# A minibinder at the surface of gluconokinase

Bacterial gluconokinase is the enzyme that phosphorylates gluconate. The site considered here combines loops with the helices beside them, and the binder is a 71-residue protein of four helices.

Target sequence: MSIHNTAVVIIIMGVSGSGKSTIGKLLSEELSIEFYDGDDFHPKENIEKMKAGHPLNDHDRAGWLAAIHDFGHHQIQNQQSCIIACSALKKSYRDLLRKDMHDQLKIVYLEGDFQTIQTRLAQRKSHFMPTALLQSQFETLEPPQNAIRVDLRLSPEEIVKNIVKQLS

Starting binder: QSEEERRRRIARLLEMLRERLPGIEDEAARFIAEVYVGAPDLEEAKRKIFAGLTPEQARQIEDVFREFERQ

Computed backbone of the complex, before any changes:
Amino acid sequence: MSIHNTAVVIIIMGVSGSGKSTIGKLLSEELSIEFYDGDDFHPKENIEKMKAGHPLNDHDRAGWLAAIHDFGHHQIQNQQSCIIACSALKKSYRDLLRKDMHDQLKIVYLEGDFQTIQTRLAQRKSHFMPTALLQSQFETLEPPQNAIRVDLRLSPEEIVKNIVKQLS
Amino acid sequence: QSEEERRRRIARLLEMLRERLPGIEDEAARFIAEVYVGAPDLEEAKRKIFAGLTPEQARQIEDVFREFERQ
Repeated sequence: MSIHNTAVVIIIMGVSGSGKSTIGKLLSEELSIEFYDGDDFHPKENIEKMKAGHPLNDHDRAGWLAAIHDFGHHQIQNQQSCIIACSALKKSYRDLLRKDMHDQLKIVYLEGDFQTIQTRLAQRKSHFMPTALLQSQFETLEPPQNAIRVDLRLSPEEIVKNIVKQLS
Repeated sequence: QSEEERRRRIARLLEMLRERLPGIEDEAARFIAEVYVGAPDLEEAKRKIFAGLTPEQARQIEDVFREFERQ
């Protein structure tokens, strides 16, 4: 299914430090499809809970994922494609996002091992990522089986070209 | 400490981290605040927080911790 013939929702997934926003924005420019940061979809209740120092539970996360899903589904109904950055680390999260969209939801998985991600993060002075936090993300990660997988060791430009080729 | 007091301390430390460390991601700030405030062993908490950070990053966070404790 061509992205020019049928509207699609493209989810850019990966652990923190994988470059979801960078790749999402470059892909947005390449395909002329609007980019959105999934973190902007948190319900007000989640935002207030996080500001008050509370962790989000499974119910809160489900609400967040439902908000992203509802936005993407609405876009499809209006024949508008969109690109959304969302870590989407578990299969159950991706299943919630895909509800009633089937092949119109495309998962792009920015794949890199722990060392690759850690090395990239260490090169950024303002990026504070404790090892334990990155470890917990890799422990949570359930690599997708049905996804456009791209190797983070490639340059951003090569990654985007690879994504576009696989979207055909 | 009571759950309500712990939550207030986490929220204050979160705000301080965001204010003092421009560019810190929300997820990292929350992790640091939760681990620091919730830890029964402060030195173990700091080791967990600082692993993977540069010495300069660790000093920046330590400065925030010192200011946080003065409140």

Every structure and every effect on binding described here is computed, not measured. Each design is built on the running best, initially the starting binder, and compared with it. Target residues are labelled as such; all others are the binder's.

## The loop after helix 1 and its flanking helices

With I24T, the modelled interaction gets weaker. Both residues lie against target F128 from this loop, but threonine is smaller and partly polar, probably a poorer partner for an aromatic ring. L53 also loses contact with target P130.

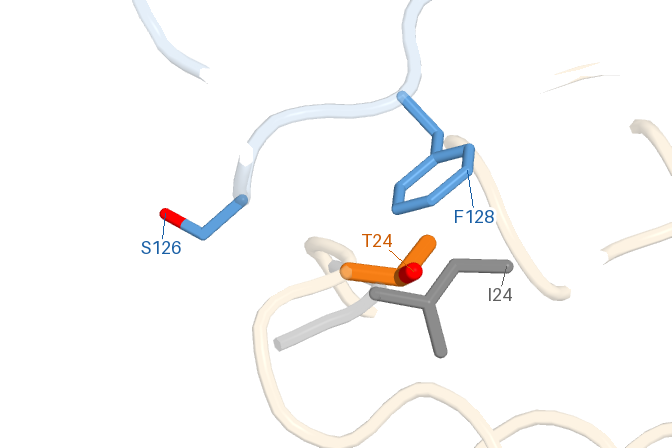
I24T beside target S126 and F128, with the old side chain gray, the new one orange and target residues blue. The close-ups each come from a single predicted structure, whose polar contacts are dashed; the text goes by what most predictions agree on, which may be fewer bonds.

I32V+E34P+L53Y is predicted to destabilize the complex greatly. L53 originally rests on target F128, M129 and P130, while I32 and E34 only graze the surface; the mutant cannot be placed reliably. Proline may disrupt helix 2, or tyrosine may crowd the interface, but the effects cannot be separated.

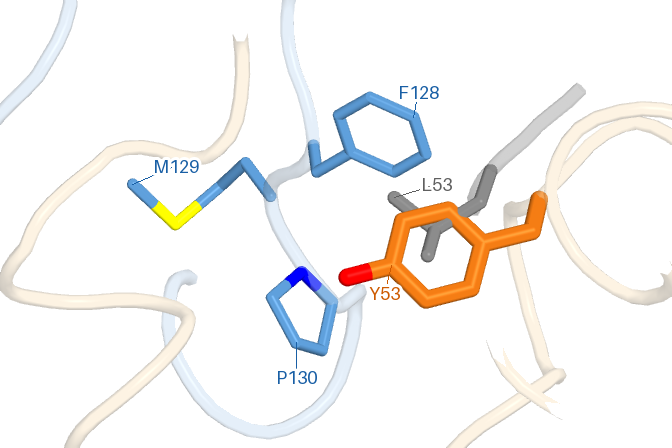
L53Y with target F128, M129 and P130.

Predicted affinity is lower for I10Y+L21M. Position 10 in helix 1 still meets target G53, and loop position 21 still meets target F128, but A11 loses contact with target A52. Either replacement may fit less snugly than the branched side chain it displaces.

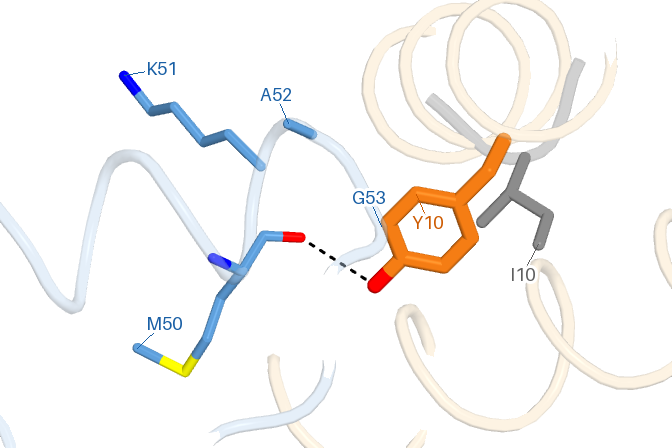
I10Y with target M50, K51, A52 and G53.

R7H+I10L+A28G weakens the modelled interaction. In helix 1, H7 keeps the hydrogen bond and packing with target H54, and L10 stays on target G53. Position 28 remains marginal, and E27 gains a hydrogen bond to target S16. The contacts do not explain the loss, although glycine may loosen helix 2.

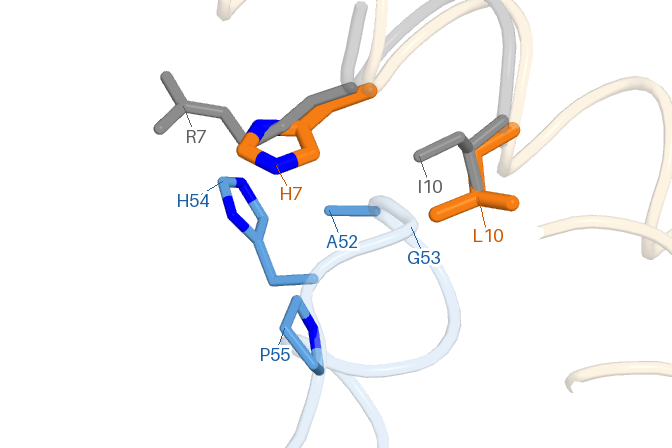
R7H and I10L with target A52, G53, H54 and P55.

## Polar contacts around target H127

Q57R leaves predicted affinity about the same. From helix 4, glutamine hydrogen-bonds to the backbone of target K125 and H127; arginine keeps the former bond and the packing on target F128. Shifts elsewhere, including I32 settling against target P130, may compensate. The mutation is not kept.

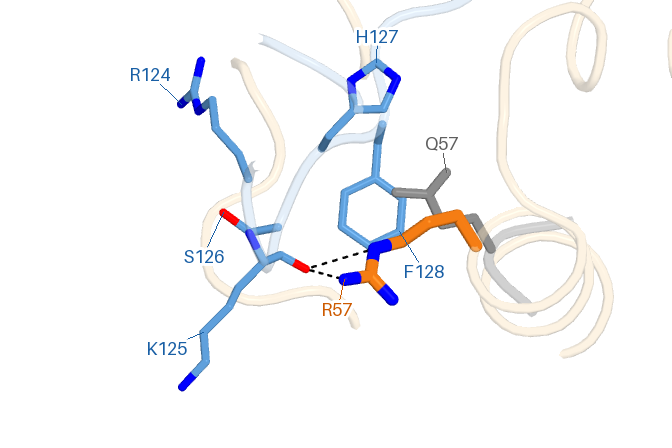
Q57R along target R124 to F128.

E25A+K48R makes little difference to the modelled interaction and is also set aside. Alanine gives up the loop's hydrogen bonds to target S16 and H127, and position 48 in helix 3 leaves target A132. These contacts appear dispensable, though new packing of Q60 on target F128 may offset their loss.

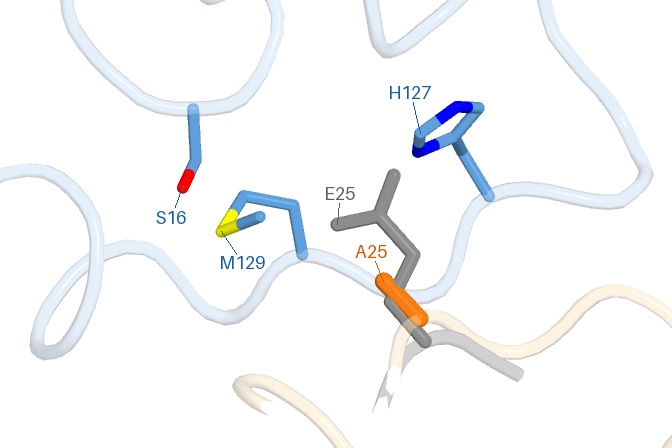
E25A with target S16, H127 and M129.

## Helix 2 and the neighbouring loops

R30F is predicted to stabilize the complex greatly, and becomes the running best. Arginine in helix 2 only brushes target H54, whereas phenylalanine lies across target G53, H54 and P55. Glycine's exposed backbone and the adjacent rings plausibly suit a flat, nonpolar side chain, outweighing the lost hydrogen bond from R7 to target H54.

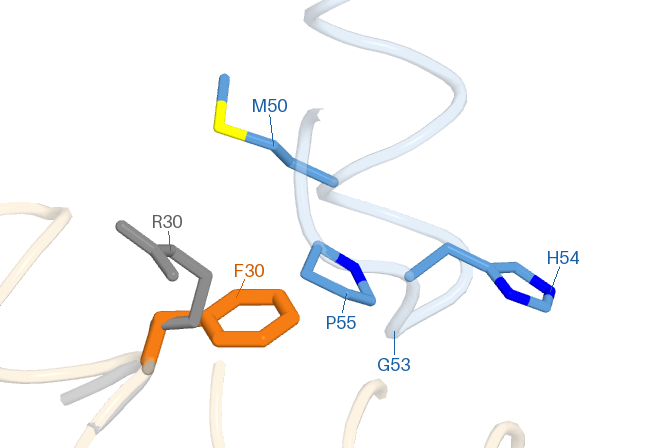
R30F with target M50, G53, H54 and P55.

One position along, F31D makes predicted affinity far lower. Phenylalanine covers target P130, A132 and L133, and with aspartate no dependable bound arrangement emerges. This nonpolar patch probably cannot repay the cost of stripping water from a carboxylate.

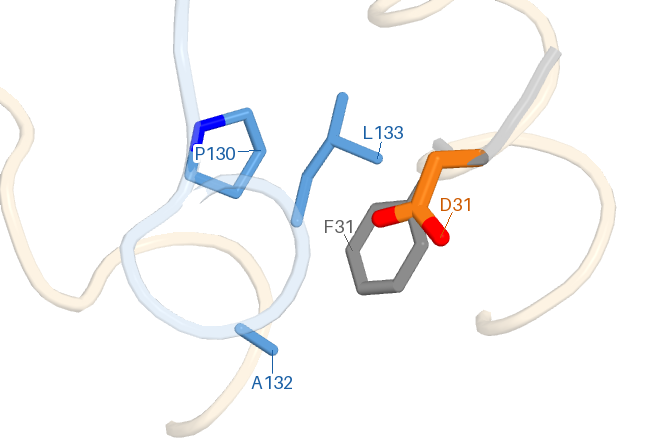
F31D with target P130, A132 and L133.

Under I24F+K48H+A51I, the modelled interaction gets much weaker. F24 still meets target F128, H48 still meets target A132, and I51 adds packing on target T131 while preserving the backbone hydrogen bonds. The contacts leave the loss unexplained; strain from bulkier side chains is possible, but no single mutation can be blamed.

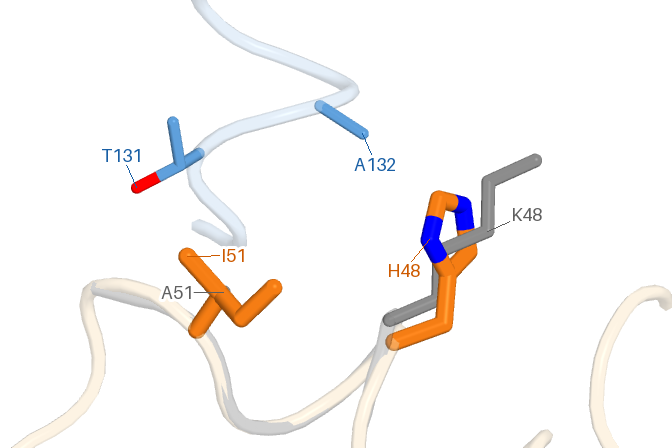
A51I and K48H with target T131 and A132.

E27R has little effect on predicted affinity, and the running best stands. This helix 2 position trades packing on target L133 and a hydrogen bond to target Q137 for a hydrogen bond to target S16 and a salt bridge with target D39. The two arrangements seem to be of similar value here.

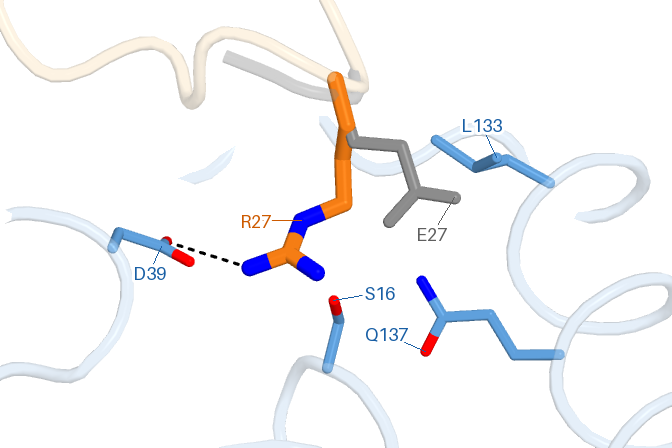
E27R with target S16, D39, L133 and Q137.

The modelled interaction is essentially unchanged by E25I, which is not retained. Glutamate's hydrogen bond to target S16 and packing on target H127 give way to glancing contacts. As the earlier alanine suggests, this loop position seems to contribute little.

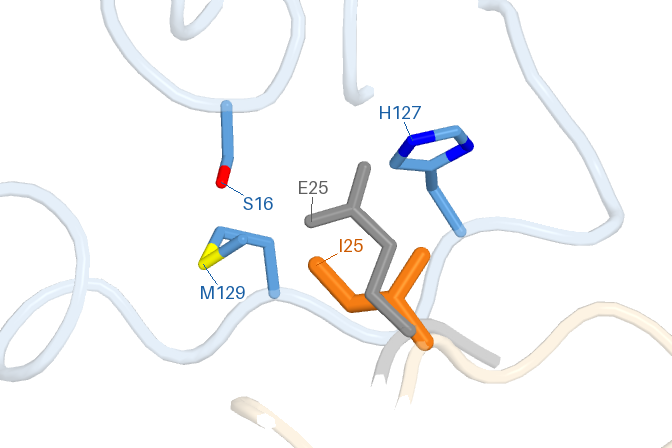
E25I with target S16, H127 and M129.

## Nonpolar side chains of helices 3 and 1

I49M is predicted to destabilize the complex. Either residue in helix 3 only skims target P130, so the contacts offer no explanation. Methionine may instead disturb the binder's internal packing.

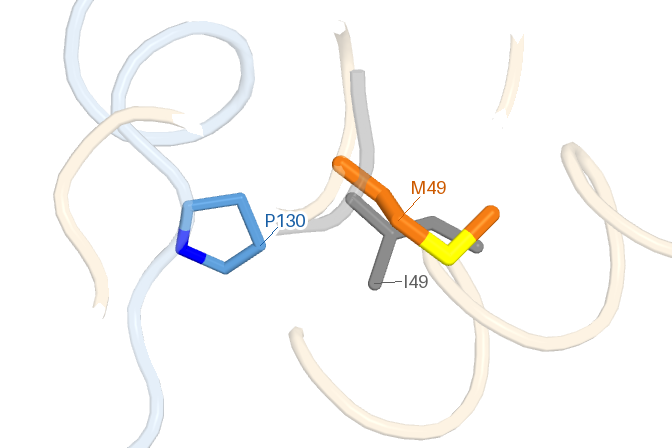
I49M near target P130.

Predicted affinity is far lower with I10S. Isoleucine in helix 1 covers target G53, while serine makes no lasting contact, and R7 shifts its hydrogen bond from the backbone of target G53 to target H54. A small polar residue probably leaves this surface poorly covered.

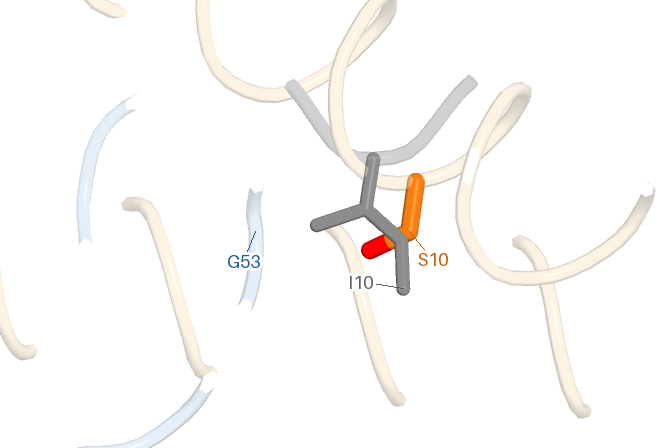
I10S beside target G53.

## Helix 4 and the edges of the interface

P22E+A51E+Q57E strengthens the modelled interaction and becomes the running best. E22 comes lightly into contact with target S126 and F128, where proline had no steady partner. E51 keeps its loop's backbone hydrogen bonds to target T131 and adds packing there. E57 bonds to the backbone of target H127 and F128 instead of target K125 and H127, and gains contact with target S126. Any of these could contribute, as could added negative charge near target R124 and K125.

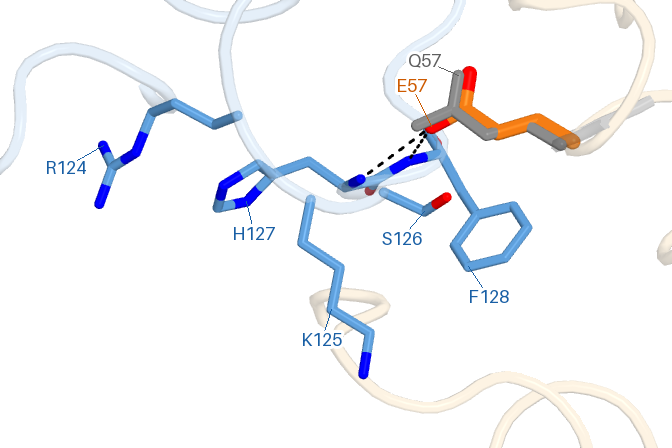
Q57E along target R124 to F128.

R70A leaves predicted affinity much as it was and is not carried forward. Neither residue, at the end of helix 4, holds on to the target, and E57 loses its packing on target S126 without evident cost.

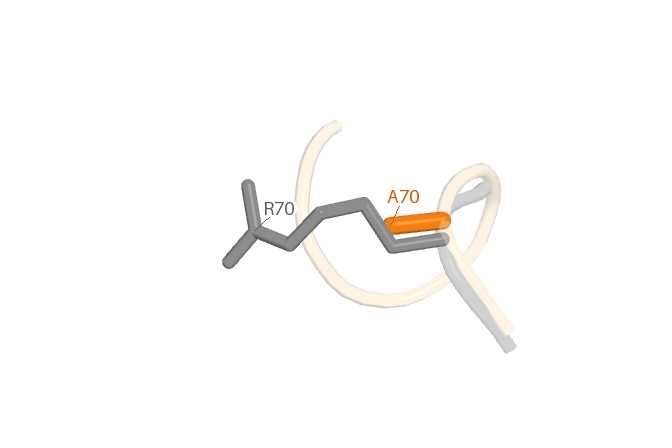
R70A, with no target residue close enough to be drawn.

For E25N+F30A+E51A, the modelled interaction gets weaker. N25 loses the hydrogen bond to target S16, A30 abandons target G53, H54 and P55, and A51 retains only its backbone bonds to target T131. Given the effect of R30F alone and the tolerance of position 25, the missing ring is the likeliest cause, though this design does not isolate it.

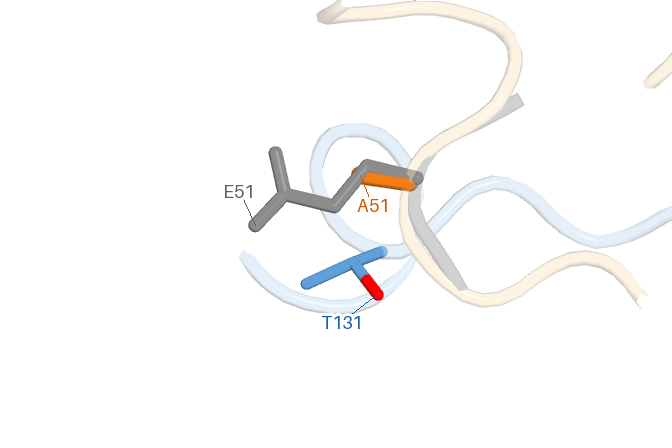
E51A beside target T131.

E27R+E57G is predicted to stabilize the complex, and both mutations are kept. R27 exchanges contacts with target L133 and Q137 for a salt bridge with target D39. G57 surrenders glutamate's bonds and packing, but G52 now hydrogen-bonds through its backbone to target H127, while T54 bonds to the backbone of target K125 and rests on target S126. Removing the side chain may let the binder's loop settle closer. E27R alone was neutral in an earlier background, so the gain may come from glycine or from the combination.

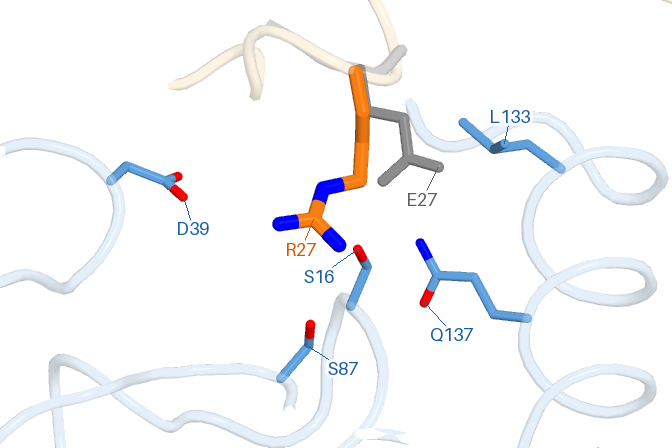
E27R with target S16, D39, S87, L133 and Q137.

## The interface as a whole

The best design overall carries P22E+E27R+R30F+A51E+Q57G. Its predicted affinity is far higher than the starting binder's, and its interface is modelled with confidence.

Final binder: QSEEERRRRIARLLEMLRERLEGIEDRAAFFIAEVYVGAPDLEEAKRKIFEGLTPEGARQIEDVFREFERQ

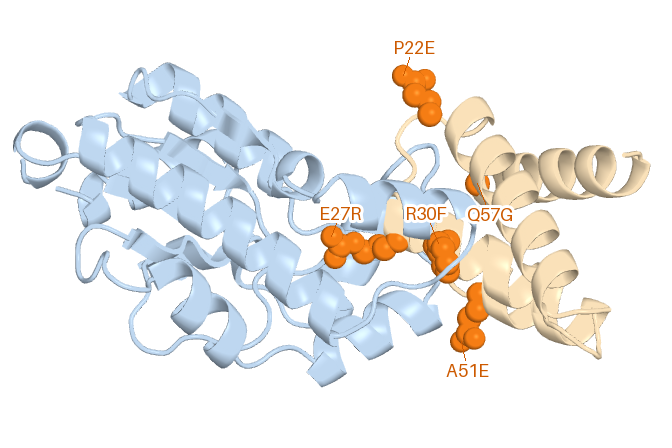
The final complex, with the target pale blue, the binder pale orange and side chains that differ from the start as orange spheres.

The predictions favor nonpolar cover over two stretches of the target. Around target G53 to P55, they call for isoleucine at position 10 and phenylalanine at 30. Along target F128 to L133, they favor phenylalanine at 31 and isoleucine at 24, with L21, L53 and I61 completing the packing around target F128.

Polar contacts surround these patches. The best-ranked arrangement has backbone hydrogen bonds from E51 to target T131, arginine at 27 facing target D39, and glycine at 57, although these mutations gave gains only in combinations. Positions 25 and 70 appear tolerant. The predictions argue against small polar residues at 10 or 24, aspartate at 31 and methionine at 49, and, less directly, against proline or glycine within helix 2 and the loss of the ring at 30.